Designing a minibinder against ferrous iron transport protein A

The target is ferrous iron transport protein A from Eubacteriales: MMAYDEKRGMEMEINLDRLMPGFHGVVTSVNTDEMLRLRLRDFGLVTGTKVTVRYKSPDGGVTALELRGTVVALRTCELRKIRVRLI

The starting binder is: GVVIRLEVEREDEDGAWFVLTLSRDGGREASVRMFLTKSVLDDRERALRALEAALEIAAERIGEDALREIDPEELARLAARLQAIVRRKERQ

This is the structural model for those sequences.
Amino acid sequence: MMAYDEKRGMEMEINLDRLMPGFHGVVTSVNTDEMLRLRLRDFGLVTGTKVTVRYKSPDGGVTALELRGTVVALRTCELRKIRVRLI
Amino acid sequence: GVVIRLEVEREDEDGAWFVLTLSRDGGREASVRMFLTKSVLDDRERALRALEAALEIAAERIGEDALREIDPEELARLAARLQAIVRRKERQ
Repeated sequence: MMAYDEKRGMEMEINLDRLMPGFHGVVTSVNTDEMLRLRLRDFGLVTGTKVTVRYKSPDGGVTALELRGTVVALRTCELRKIRVRLI
Repeated sequence: GVVIRLEVEREDEDGAWFVLTLSRDGGREASVRMFLTKSVLDDRERALRALEAALEIAAERIGEDALREIDPEELARLAARLQAIVRRKERQ
């Protein structure tokens, strides 16, 4: 019943909008509205995709992602319903 | 110095695909494909930040010091060009 706190970070899943520059995640779910989900799929942002945050604007409003050799720049708020597992 | 080229590859209803090429003296160059949504393109500051991210990736491929040679005014003009492409389409 005792928690194993020292390993929680290795299994952490967070919303993609909270992933910090330089960190990597693997997409675990895309729970956005359908139109955005289809556009994300066109970029290759689907479950299983490795993403890296390359940049966040100082005000936090824009996030630039690298995935599959492509840069995708979106408003950060559009990423909050995408979950990733940290790697 | 360095040269930045920005080309429109394809326009979709919710954004546009661009190819950004960073070249330096001696012939080394790198290209990065980028997709910018309309929400990013509608704000010059956001478009500028997206260009900067793509340039960082390109510079990793040809030499990180290339970023120091980039003229900030050139970046601002490129961001304005990105926005102009989207706004011309909206007026049609």

All structures and effects described here come from computational predictions, not from measurements.

Round 1. R49A and A50V change neighbors in the binder's second helix, where R49 hydrogen-bonds to and rests on target Y55, and A50 only grazes target A73. The predicted verdict is a greatly improved binder, and both mutations are kept. A49 still lies against Y55, V50 now packs on A73, and binder R46 gains a salt bridge to target D59. Compact nonpolar side chains probably seat the helix better, though neither mutation can be credited alone.

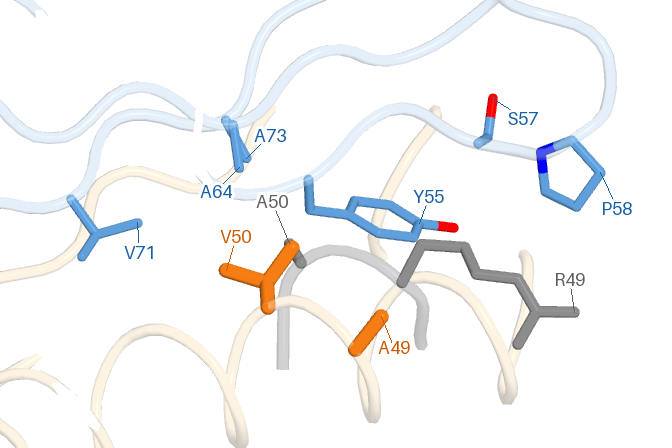
R49A and A50V near target Y55 and A73, with old side chains in gray, new ones in orange and target residues in blue. Throughout, dashed lines are the polar contacts of just the one model drawn; the text goes by what most predictions agree on, which may be fewer bonds.

Round 2. D12L and R46W replace two charged binder residues: D12 pairs with target R39, while R46 pairs with target D59 and touches V62. This sequence is predicted to bind more loosely than the best design so far, and is dropped. L12 merely rests against R39, and W46 hydrogen-bonds to D59 while contacting target G61, V62 and R75. The added packing apparently cannot repay the lost salt bridges.

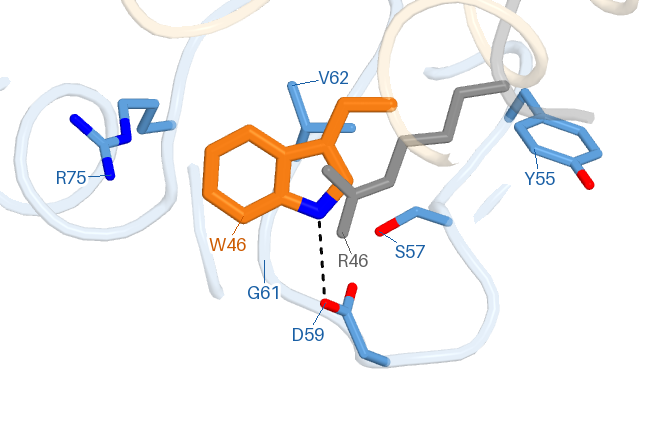
R46W beside target D59, G61, V62 and R75.

Round 3. The mutations are F35Q, L36P and R46T. On the binder's third strand, F35 packs against target R39, F43, V72 and L74 and makes backbone hydrogen bonds to V71 and A73. Binder L36 brushes A73, and R46 pairs with target D59. The predicted effect is strongly unfavorable, so none is kept. Q35 loses the A73 bond and much of the packing, and T46 loses the salt bridge. Proline, lacking a backbone NH, may also disturb the strand.

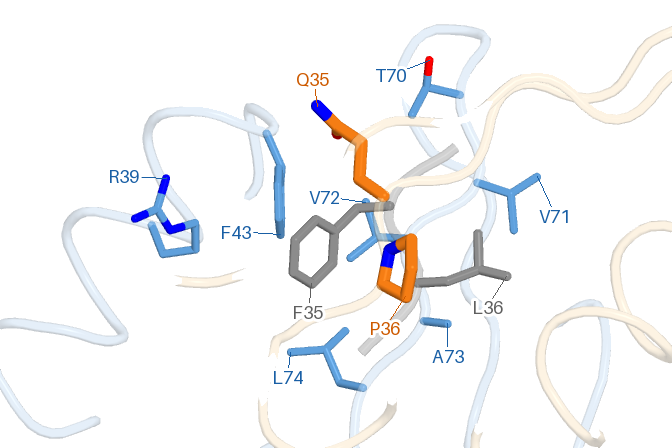
F35Q and L36P near target F43, V71, A73 and L74.

Round 4. A49L enlarges the binder alanine that lies against target Y55. The prediction is a severely impaired binder, and alanine stays. No reliable bound arrangement emerges, so there are no new contacts to read. Perhaps branched leucine crowds a spot that alanine fits and from which the original, flexible arginine could bend away.

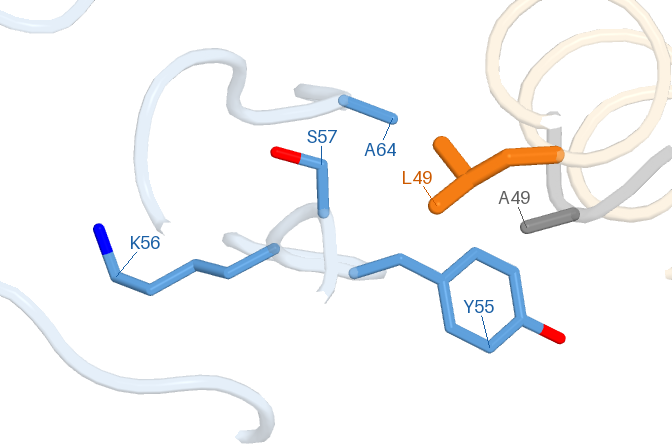
A49L beside target Y55 and S57.

Round 5. S39P alters a serine near the start of the binder's first helix, where it touches target R75. The sequence containing it is predicted to bind much more tightly and becomes the best design so far. P39 keeps that contact, binder T37 now packs on target A73, and binder D14 gains a salt bridge to R75, albeit near the like-charged target E78. Proline often suits a helix's first turn and may hold this segment in a shape that fits the target.

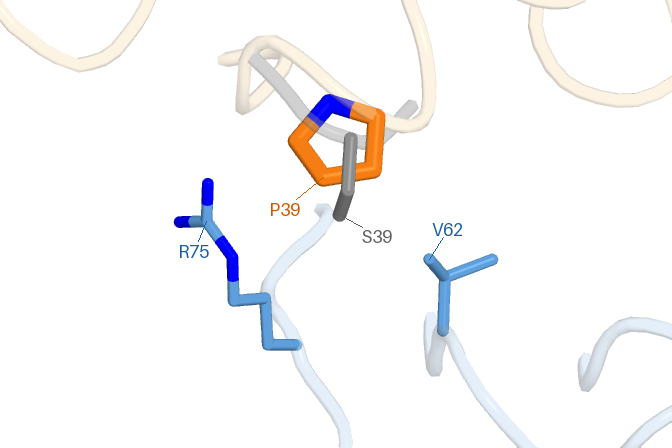
S39P near target V62 and R75.

Round 6. R10G changes a first-strand binder residue with no lasting target contact, and R46Y replaces the partner of target D59. The pair is predicted to be unfavorable for binding and is discarded. Y46 hydrogen-bonds to D59 and lies on target S57 and V62. Binder D14 moves to target L36, giving up its salt bridges to target R39 and R75. Lost charge pairing is a plausible cause.

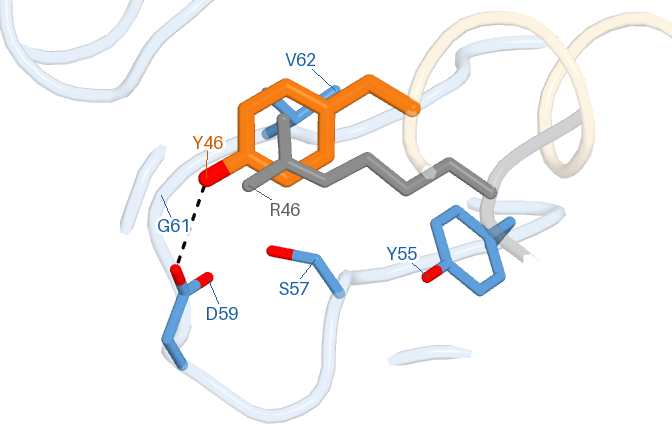
R46Y near target S57, D59 and V62.

Round 7. R10P, F35Q and A53F come together. Binder R10 has no regular target partner, F35 packs on target F43, V72 and L74, and A53, in the second helix, touches target R54. The computed verdict is a badly impaired binder, which is set aside. It finds no dependable position on the target. A proline in a strand, a lost aromatic ring or added bulk on the helix could each contribute.

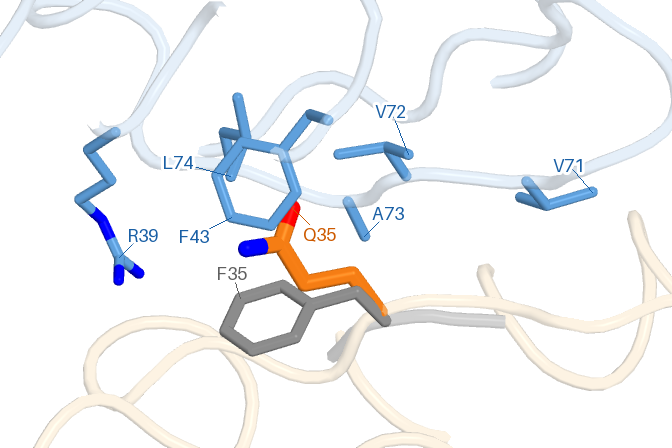
F35Q near target F43, V72 and L74, with the variant laid onto the earlier design's pose.

Round 8. P39F, A49P and A54N alter binder residues that respectively touch target R75, rest on Y55 and skim V71. This sequence is expected to bind far more loosely and is not kept. F39 reaches target V62 as well as R75, P49 stays on Y55, and N54 meets V71, but binder D14 loses its bridge to R75. The cost may lie in the backbone, since proline leaves a helix start, where it is comfortable, and appears inside another helix.

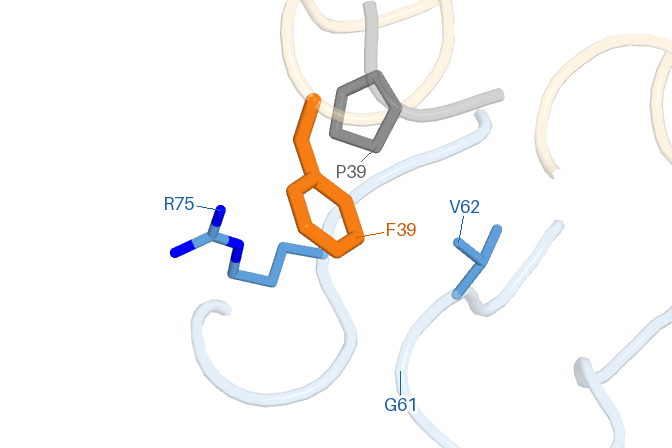
P39F near target G61, V62 and R75.

Round 9. The mutations are R33Y, R46W and A54F. Binder R33 touches target T70 and bonds through its backbone to V71, R46 pairs with target D59, and A54 lies at the fringe of V71. The modelled effect is very unfavorable, and all three are dropped. The binder shifts: Y33 now occupies the patch around target F43, binder F35 leaves F43, and W46 spreads over target Y55, V62 and A73 without its salt bridge. The new rings seem to displace a better arrangement.

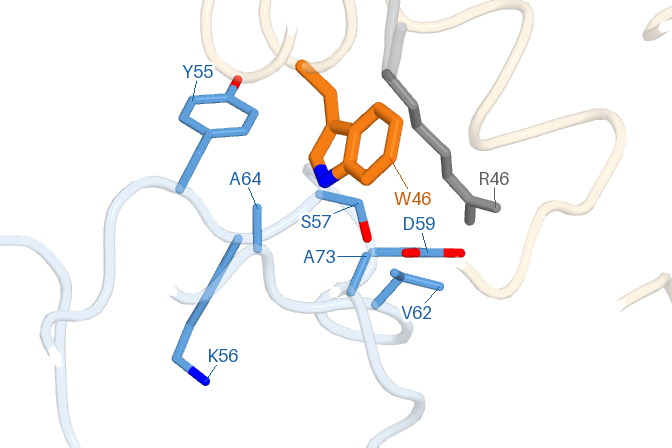
R46W among target Y55, S57, V62, A64 and A73.

Round 10. E56L and E60L replace glutamates on the binder's second helix that both form salt bridges with target R54, although E60 also sits near the acidic target E66. The predicted result is a much poorer binder, so the glutamates stay. No trustworthy complex is obtained. Leucine cannot balance arginine's charge, which suggests that R54 needs at least one acidic partner.

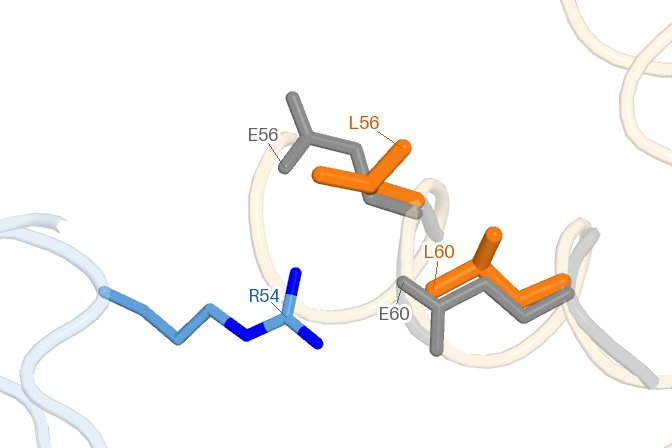
E56L and E60L near target R54, with the variant laid onto the earlier design's pose.

Round 11. R33P, P39A and R46Y change binder residues that contact target T70 and V71, R75, and D59 and V62, respectively. The sequence is predicted to bind much more loosely and is discarded. P33 and A39 retain their predecessors' contacts, while Y46 trades the D59 salt bridge for a hydrogen bond. Binder F35 loses target L74, and binder D14 loses target R75. Weaker charge pairing and the removal of the helix-start proline may both matter.

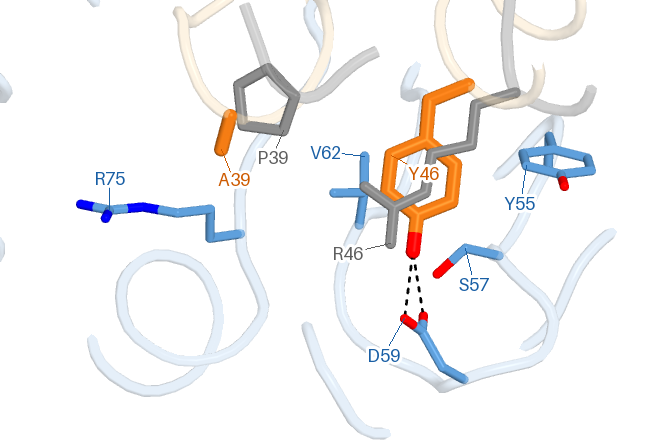
R46Y and P39A near target D59, V62 and R75.

Round 12. R46Y now appears alone, replacing the binder arginine that pairs with target D59 and touches V62. Its predicted effect is strongly unfavorable, and arginine stays. Tyrosine hydrogen-bonds to D59 and covers target S57, G61 and V62, while binder D14 again loses target R75. Position 46 therefore seems to need positive charge more than extra surface, consistent with every replacement so far. The contacts do not explain why the loss was milder alongside R10G.

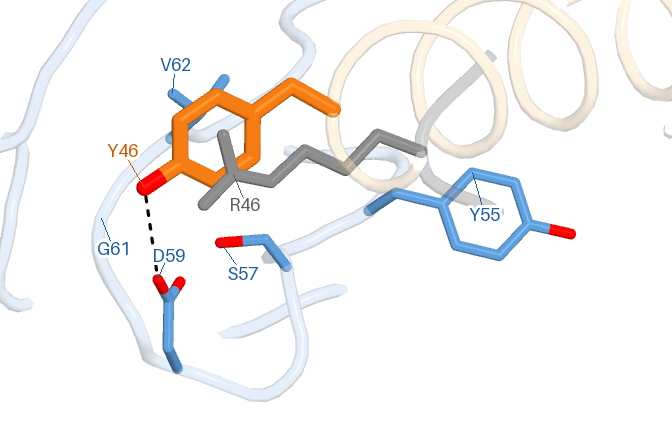
R46Y beside target S57, D59, G61 and V62.

Round 13. The mutations are D12E, M34L and T37A. Binder D12 pairs with target R39, and M34 hardly reaches target V71. Binder T37 packs on target A73 and L74, hydrogen-bonds to R75, and makes a backbone bond to A73. The predicted verdict is an improved binder, and all three are carried forward. E12 preserves the salt bridge, L34 packs on V71, and A37 keeps the backbone bond and the L74 contact. Binder V50 adds target Y55 and A64, and binder V40 adds A73. Closer nonpolar packing may outweigh the lost bonds from binder T37 and D14 to R75, though individual contributions are unresolved.

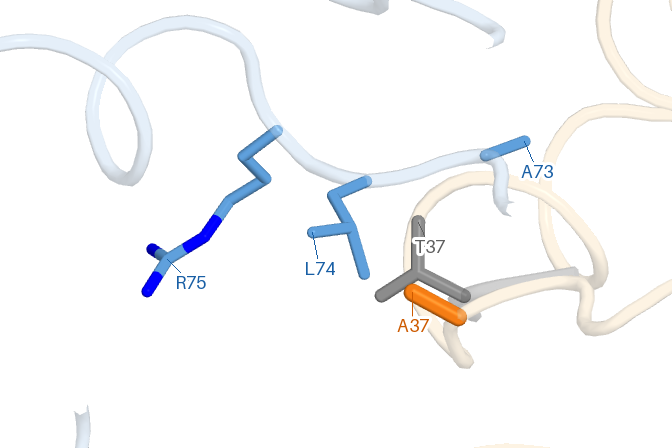
T37A beside target A73, L74 and R75.

Round 14. E12L replaces a binder partner of target R39, and A53P replaces a second-helix alanine that lightly touches target R54 and Y55. This sequence is expected to bind more loosely than the best design so far, and is dropped. L12 holds no consistent target contact, while P53 rests on R54. The missing salt bridge, a helix strained by proline, or both could be responsible.

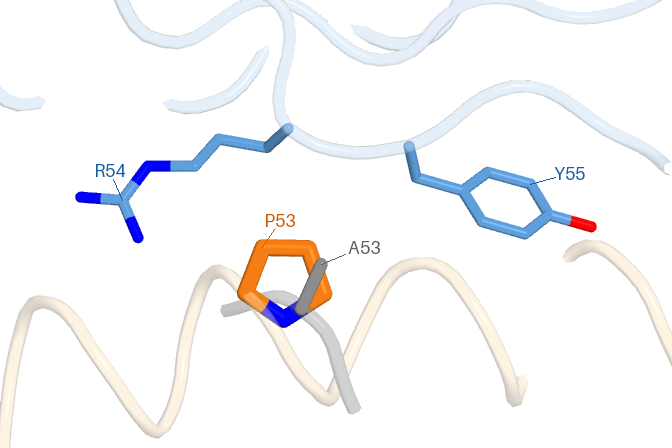
A53P near target R54 and Y55.

Round 15. F35N alone replaces the binder ring that packs on target F43, V72 and L74. The computed effect is highly unfavorable, so phenylalanine stays. N35 keeps the backbone bonds to target V71 and A73, still touches F43 and adds a hydrogen bond to target R39, but loses V72 and L74. Strand pairing alone appears insufficient: this hydrophobic patch seems to need a large nonpolar side chain, which also fits the F35Q results.

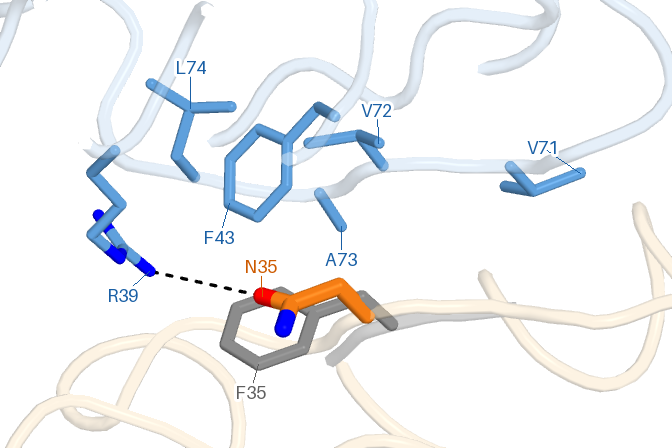
F35N among target R39, F43, V72 and L74.

Round 16. R46A, V50W and I57N all fall on the binder's second helix. R46 pairs with target D59, V50 nestles among target Y55, A64 and A73, and I57 lies against target R54 and E66. The prediction is a greatly impaired binder, which is not kept. It has no convincing placement on the target. Lost charge, crowding by tryptophan and lost nonpolar contact are all possible causes.

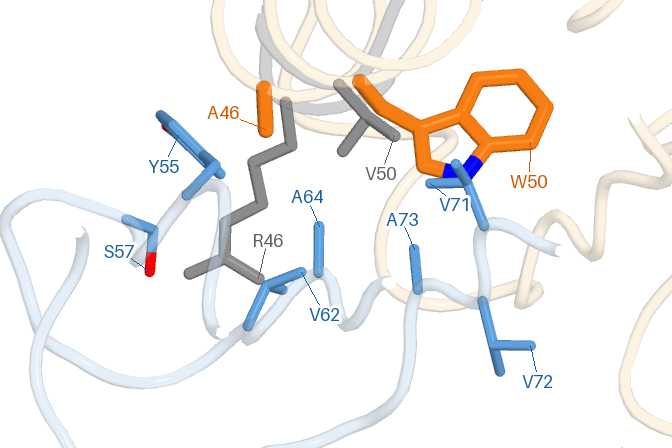
V50W and R46A near target Y55, V62, A64 and A73.

The best design overall comes from round 13 and carries D12E, M34L, T37A, S39P, R49A and A50V. It is predicted to bind far better than the starting design, with a confidently modelled interface.

Its sequence is: GVVIRLEVEREEEDGAWFVLTLSRDGGREASVRLFLAKPVLDDRERALAVLEAALEIAAERIGEDALREIDPEELARLAARLQAIVRRKERQ

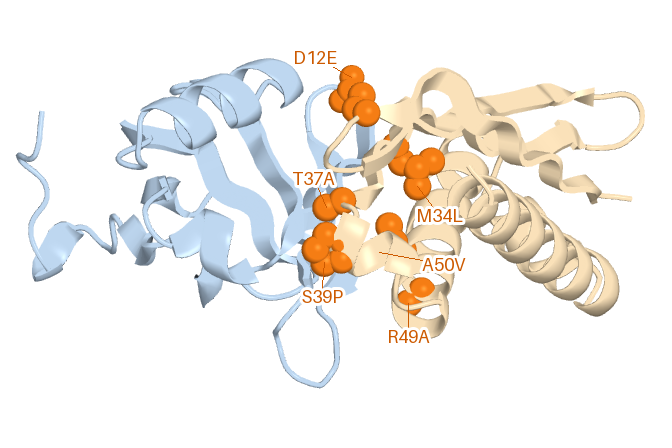
The final complex, with the target in pale blue, the binder in pale orange and side chains that differ from the start as orange spheres.

The predictions favor a binder whose strand, at positions 33, 35 and 37, pairs with the backbone of target V71 and A73. Binder F35 supplies a large hydrophobic side chain for target F43, V72 and L74, with binder W17 also on F43 and L34 on V71. They favor proline at binder position 39, against target R75, and compact nonpolar residues at binder positions 49 and 50, against target Y55, A64 and A73.

Around this core, they favor complementary charges: arginine at binder position 46 for target D59, acids at 12 and 14 for target R39, and glutamates at 56 and 60 near target R54.

The clearest things to avoid, each tested alone, are asparagine at binder position 35, tyrosine at 46 and leucine at 49. Combined mutations also argue, less directly, against replacing the acids with leucine, placing proline inside the second helix, or adding bulky rings along it.